The starting design is a 71-residue helical minibinder that lies against a helix and neighbouring strands of its target, an ATP-grasp domain-containing protein from Actinomycetes. All structures and effects on binding described here come from computation, not experiment.

Target sequence: MAKQYEIRLTVVDTAMFAVRIDAGSVAAQQDWRRDYPSLRYSLVEVADDVRAAVTTLMAALDLRFAAIDFVVDHDERWTFLEVNPNGQWAWLEDATGAPIVSAIADALTREQR

Starting design: QRRRLSRRLRKMARFVREAAKVYPGIDEAEVERVIESGDPREFQRLVLRVFREMLSGDSSKRARFLRNILN

This is the structural model for those sequences.
């Protein structure tokens, strides 16, 4: 099974921002760190079944925020790579316009019940 | 020696126990050994394995699992 692209999913409470990351070179296809300038970023929708699974994961881990990495194959199947509760997100908003800062600000102002 | 699980670990324990009832890739005996250990890293490892099963698995199993977890 060959990788088509990767996803960095930023989760803030119920908000989810999926950024598709395409490698522009063979080196970057193996490892992004080999050729950052070749990377291309776009926003994509999260399918309902993936969204439900992620919601359940966040609840099980008791997390409000996380960065979750996936690889997506040519059949559009998402394979989980890792979850990072402290993952960086600013460069994703810079690249795509995804309103991650606004979502975090909203989350910080919500009362816990 | 500490024998009790924290509330967070108890939530993880329930999550992984319910998953073992649905997903053959989640071994019930391993789940019980991890819970008995009380090791948070092992709990997280199992939770992430359940998540991988949910993504790769049959949508009907996922629906049953989610119904079980929500009570």
């Amino acid at each position: 099974m060959a990788k088509q692209y990767e996803i960095r999913l930023t989760v803030v409470d119920t908000a989810m921002f999926a950024v598709r990351i395409d490698a522009g070179s063979v080196a970057a296809q193996q490892d992004w760190r080999r050729d950052y300038p070749s990377l291309r970023y776009s926003l994509v929708e999260v399918a309902d079944d993936v969204r439900a699974a992620v919601t359940t994961l966040m609840a099980a881990l008791d997390l409000r925020f996380a960065a979750i990495d996936f690889v997506v194959d040519h059949d559009e199947r998402w394979t989980f790579l890792e979850v990072n509760p402290n993952g960086q997100w600013a460069w994703l908003e810079d690249a795509t316009g995804a309103p991650i800062v606004s979502a975090i600000a909203d989350a910080l102002t919500r009362e816990q019940r | 020696q500490r024998r009790r699980l924290s509330r967070r670990l108890r939530k993880m324990a329930r999550f992984v126990r319910e998953a073992a009832k649905v997903y053959p890739g989640i071994d019930e005996a391993e789940v019980e050994r991890v819970i008995e250990s009380g090791d948070p890293r092992e709990f997280q490892r199992l939770v992430l394995r359940v998540f991988r099963e949910m993504l790769s698995g049959d949508s009907s199993k996922r629906a049953r699992f989610l119904r079980n977890i929500l009570n």

The binder's first helix meets the target from T56 to the loop residue D62. Its third helix sets hydrophobic side chains against both the target helix and the strand residues F70, F80 and V83, while its fourth reaches the target's D49 and T56. This design is the initial parent sequence, and a variant replaces the parent only if it is predicted to bind better.

In variant F51Y/L66V, the mutations fall on F51, which nestles among the target's A53, V54, L57, F70 and F80, and L66, which touches target T56. Predicted binding goes down sharply. No reliable bound structure emerges. A hydroxyl may be costly to bury in such nonpolar surroundings, although the shorter valine could also be responsible.

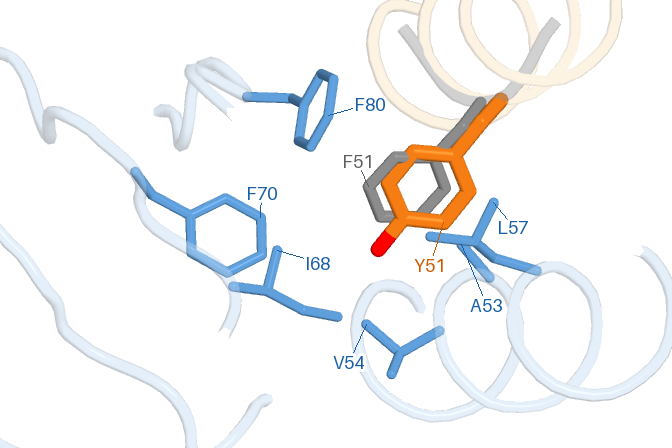
F51Y overlaid on the parent's pose beside target A53, V54, L57, F70 and F80, with the old side chain gray, the new one orange and target residues blue. Throughout, dashed lines are the polar contacts of just the one model drawn; the text goes by what most predictions agree on, which may be fewer bonds.

Variant R8E/L66V combines the same valine with a charge reversal at R8, which hydrogen-bonds to the backbone of target L61 and lies against target D62. Modelled binding is greatly diminished, and the binder's placement is uncertain. Glutamate cannot donate that hydrogen bond and probably repels the aspartate, but L66V is common to both variants so far.

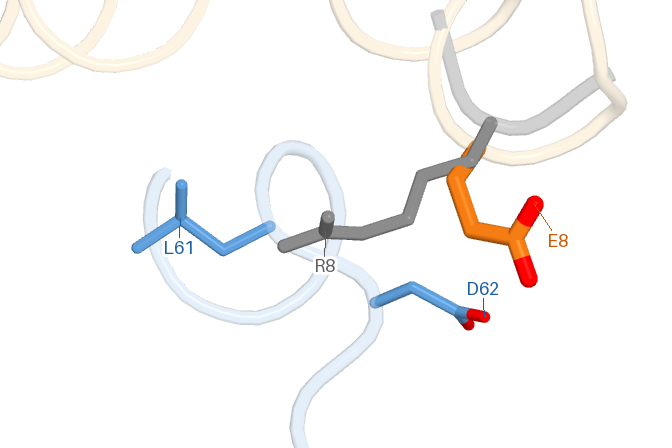
R8E beside target L61 and D62.

F15Y/R52P alters F15, which rests on the target's T56 and A60, and R52, which lies along target F80. Bearing these substitutions, the binder is expected to bind far less strongly. The complex cannot be modelled dependably. Proline lacks the backbone NH that a helix needs, so distortion of the third helix is a plausible cause.

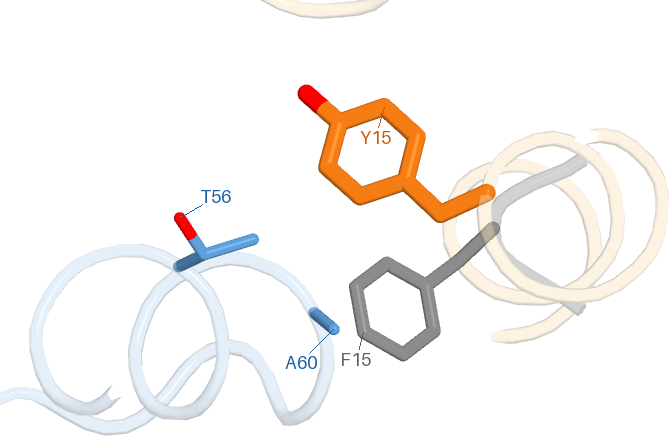
F15Y overlaid on the parent's pose, with target T56 and A60.

F15L/L48E/L55F changes F15 together with two leucines: L48, against the target's F80 and V83, and L55, against its V50, F70 and F80. Computed binding falls steeply, leaving no trustworthy arrangement to inspect. A carboxylate on the hydrophobic strand surface is the clearest suspect, though the other mutations also alter the fit.

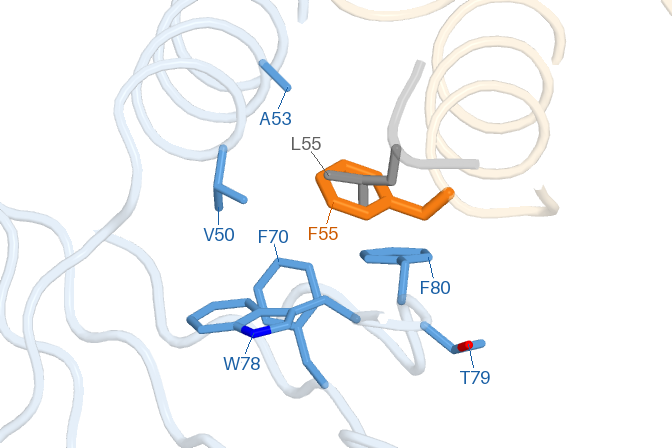
L55F with target V50, F70 and F80.

R8L/V47T replaces two neighbours of target L61, the hydrogen-bonding R8 and the nonpolar V47. Predicted binding is much diminished. L8 still touches the target's L61 and D62, and T47 still meets L61, but the backbone hydrogen bond is gone and binder L55 loses target F80. Simple contact may be a poor substitute for arginine's polar interaction, and threonine adds a hydroxyl beside a nonpolar group.

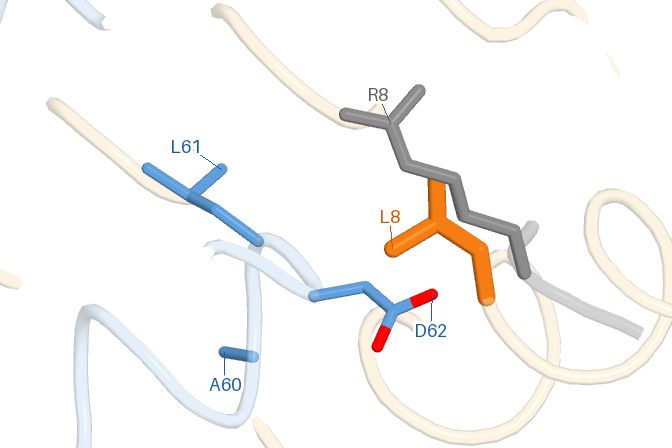
R8L with target A60, L61 and D62.

L46M/V47A shortens that same valine and replaces L46, which has no steady contact with the target. With this pair, the binder is modelled to bind less strongly. M46 stays out of the interface, A47 only grazes the target's L57 and L61, and binder L48 picks up L57. Thinner packing may contribute, but so may an internal effect of the methionine.

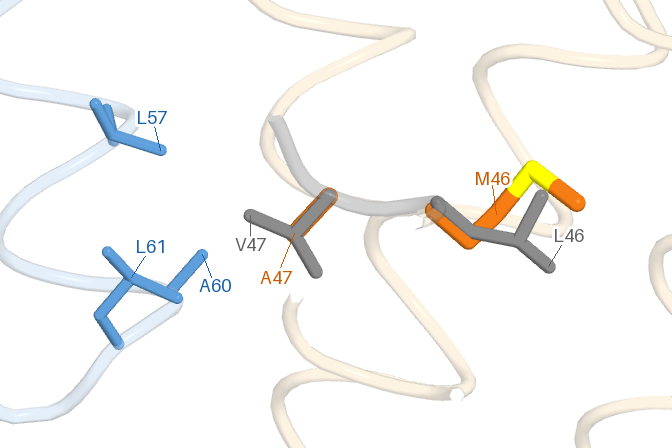
V47A and L46M with target L57, A60 and L61.

V47F/R52W/M54N puts aromatic rings in place of V47 and R52, which meet the target's L61 and F80 respectively, and an amide in place of M54, which touches target A53. Expected binding drops a long way, with no credible docked structure. The rings may crowd the interface, and asparagine is a poor partner for an alanine methyl group.

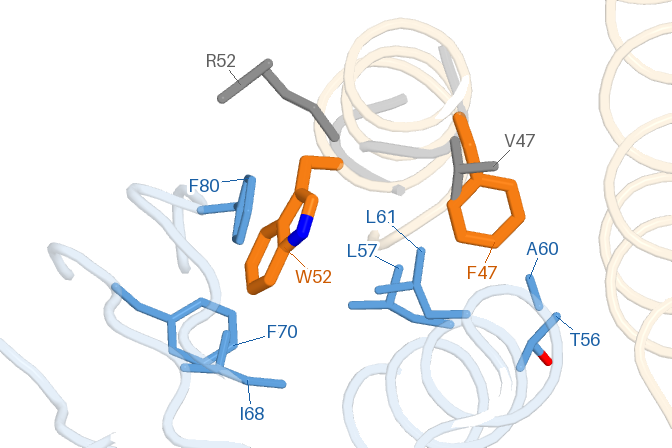
R52W and V47F overlaid on the parent's pose, with target L57, L61, F70 and F80.

F15Y/M54F modifies two side chains facing the target helix, F15 at its T56 and A60, and M54 at its A53. Computed binding is severely weakened, and the binding geometry is unresolved. Both replacements add bulk where there may be little room, although F15Y has not been examined alone.

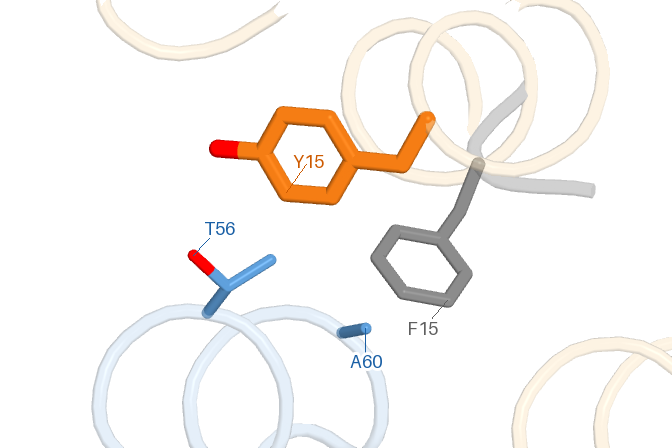
F15Y with target T56 and A60.

V47A/M54L/R62K changes the binder's contacts with target L61 and A53, along with R62, which forms a salt bridge with target D49. So substituted, the binder is predicted to hold the target far more weakly. No convincing complex is obtained. Lysine keeps the charge but lacks arginine's reach and its capacity for paired hydrogen bonds, which may matter here.

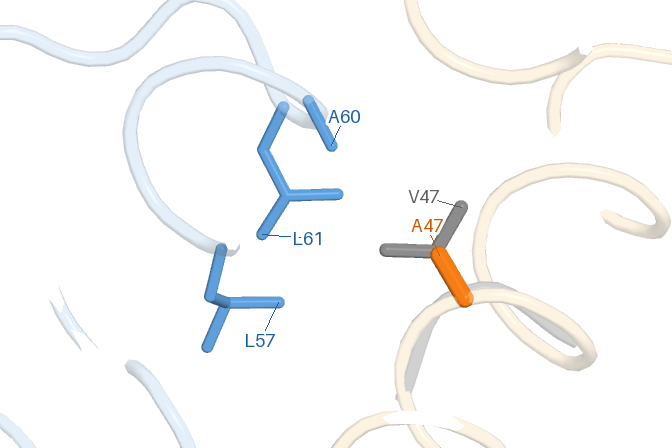
V47A with target L57, A60 and L61.

E42R/L66Y mutates E42, which makes no lasting target contact, and L66, which leans on target T56. Predicted binding goes up, and this variant becomes the parent sequence. R42 remains away from the target, whereas Y66 lies against target A52 and hydrogen-bonds to the backbone of target A53. The small alanines plausibly leave room for a ring and expose the backbone to it. An indirect contribution from R42 cannot be excluded.

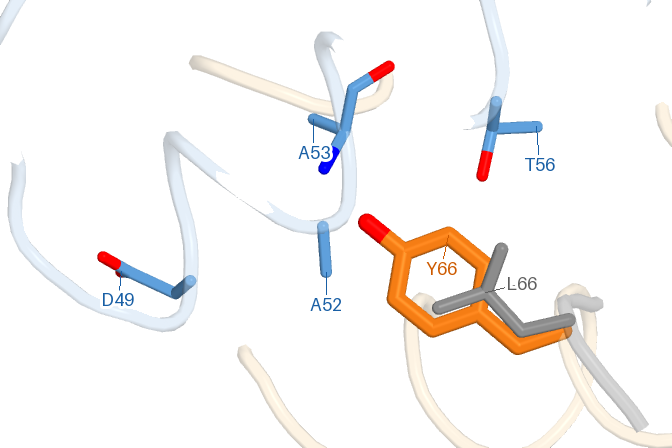
L66Y with target D49, A52, A53 and T56.

On this new parent, R8F/L55M replaces the arginine at the target's L61 and D62 and the leucine against its F70 and F80. Modelled binding is strongly diminished. F8 touches L61 but loses both the hydrogen bond and D62. M55 trades target F80 for V50, and binder M54 loses a contact that it makes with target T56 in the parent. The missing polar anchor and the shifted packing could both count.

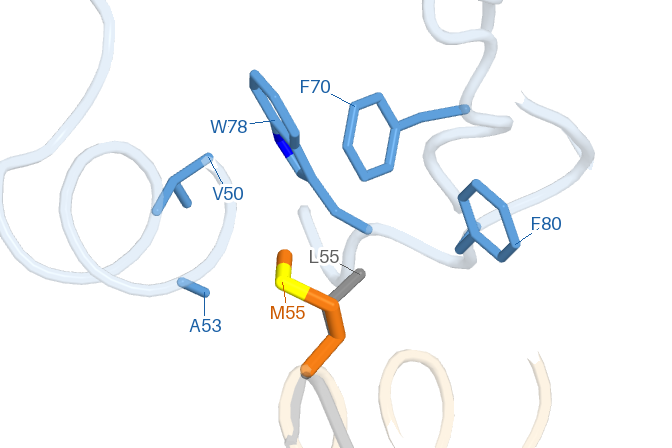
L55M with target V50, F70 and F80.

R8E/L48I again reverses the charge beside target D62 and swaps the leucine on target F80 and V83 for its isomer. Carrying both, the binder is expected to bind much less strongly, and it finds no well-defined position. Repulsion from D62 would fit both R8E variants, though isoleucine's branching near the backbone may also spoil the fit.

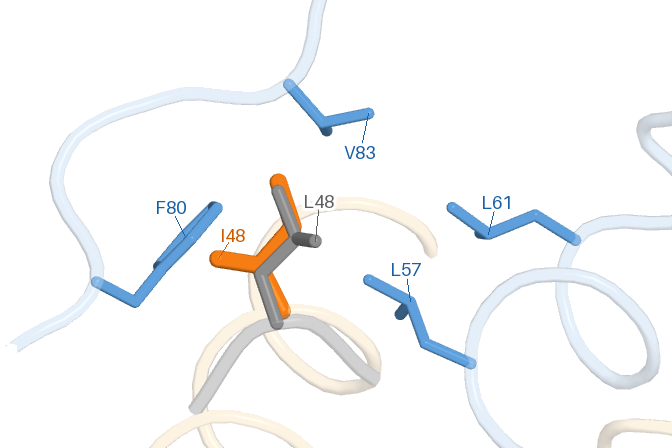
L48I overlaid on the parent's pose, with target L57, L61, F80 and V83.

Q44T/V47A/N68A alters Q44, which only brushes target L61, V47, which sits against it, and N68, which has no regular target partner. Computed binding goes down. Neither T44 nor A68 holds a contact, A47 skims the target's L57 and L61, and binder L48 again gains L57. The resemblance to L46M/V47A suggests a cost to thinning the cover over L61, at least with these accompanying mutations.

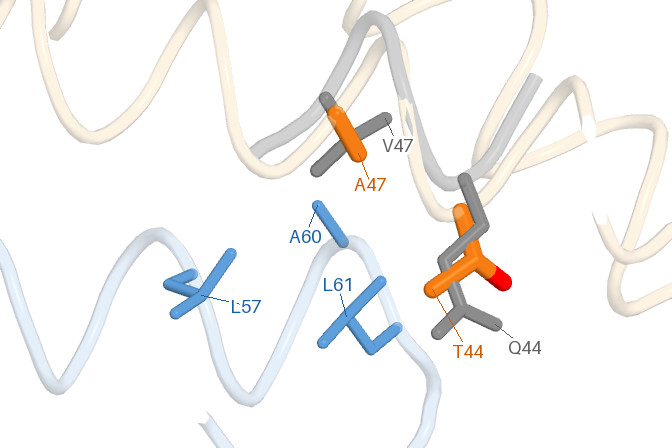
V47A and Q44T with target L57, A60 and L61.

R8L/K11E/L48A removes the hydrogen bond from R8, reverses the charge of K11, which pairs with target D62, and trims L48 back from the target's F80 and V83. Predicted binding is drastically reduced, and the bound state is undetermined. The aspartate would face an acid in place of two basic residues, while the strand surface would lose nonpolar cover.

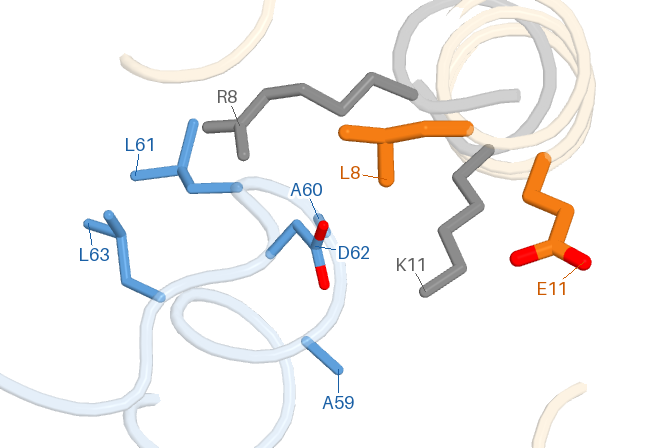
R8L and K11E overlaid on the parent's pose, with target A60, L61 and D62.

F43M/V47A/M54L changes F43, which has no steady target contact, V47, on target L61, and M54, on target A53 and T56. Bearing these substitutions, the binder is predicted to bind more strongly, and it becomes the parent sequence. Neither M43 nor A47 keeps in touch with the target, L54 retains only A53, and binder F51 loses target F70. In the first helix, however, R8 and M12 gain packing against target L61, and K11 against target A60.

Smaller side chains at 43 and 47 may let the first helix settle closer, making up for the lost valine, but the contacts do not single out a cause. V47A evidently depends on context. Its success here alongside M54L also casts suspicion on R62K in the earlier variant, although the parents differ.

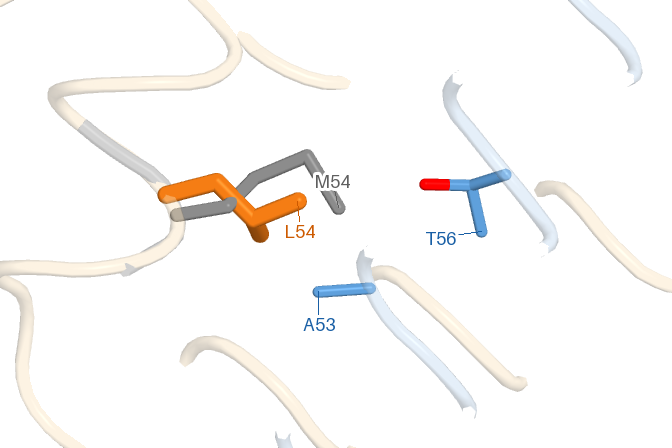
M54L with target A53 and T56.

F15L/L55I/F65L replaces F15, on the target's T56 and A60, L55, on its F70 and F80, and F65, also on T56. Modelled binding falls heavily, and no dependable complex results. All three replacements are hydrophobic, so a loss of size and shape complementarity is the likely explanation.

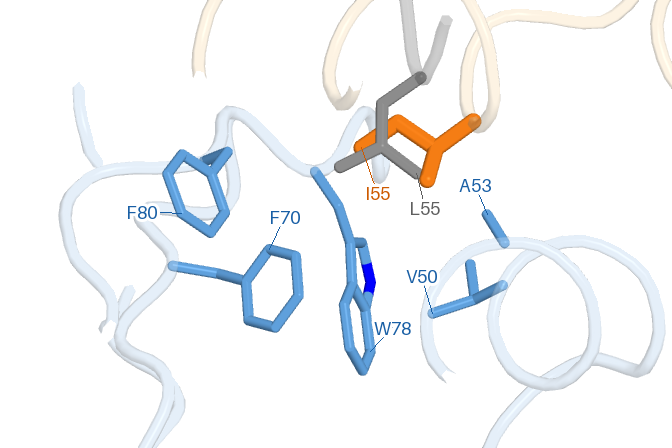
L55I with target V50, F70 and F80.

The best design overall carries E42R/F43M/V47A/M54L/L66Y. Its predicted binding is far better than that of the starting design, and its interface is modelled with confidence.

Final design: QRRRLSRRLRKMARFVREAAKVYPGIDEAEVERVIESGDPRRMQRLALRVFRELLSGDSSKRARFYRNILN

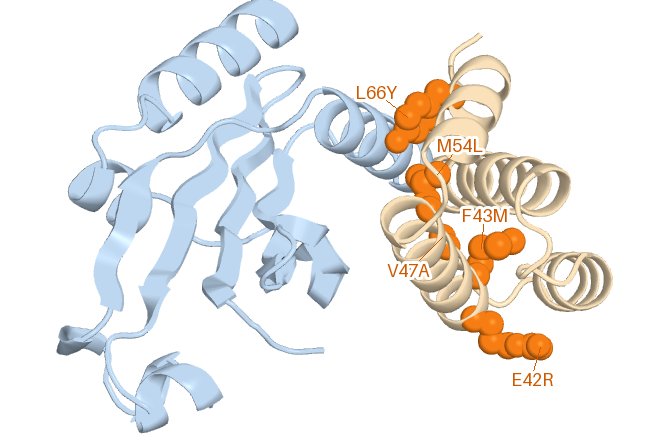
The final complex, with the target pale blue, the binder pale orange and the side chains that differ from the start as orange spheres.

For this target, the predictions favor a closely fitted hydrophobic centre with basic residues at either end. At the centre, the binder keeps F51 against the target's A53, V54, L57 and F80, flanked by leucines at 48 and 55 on the strands. R52 lies along target F80 and hydrogen-bonds to its backbone. On the target helix, binder M12 covers L61, L54 covers A53, and F15, F65, I69 and L70 gather around T56.

At one end, target D62 suits the binder's R7, R8 and K11, with R7 and K11 forming salt bridges. At the other, target D49 pairs with binder R62. Tyrosine is favored at 66, where in the final model it spans the target's A52, A53 and T56 and hydrogen-bonds to D49 and the A53 backbone. Alanine at 47 is favored only in combination with M43 and L54.

The predictions argue against acidic or nonpolar replacements near target D62, polar groups in the hydrophobic centre, proline in the third helix, and even conservative changes at binder positions 15, 48 and 55. Because every variant carries several mutations, these preferences are firmer for the combinations than for any single residue.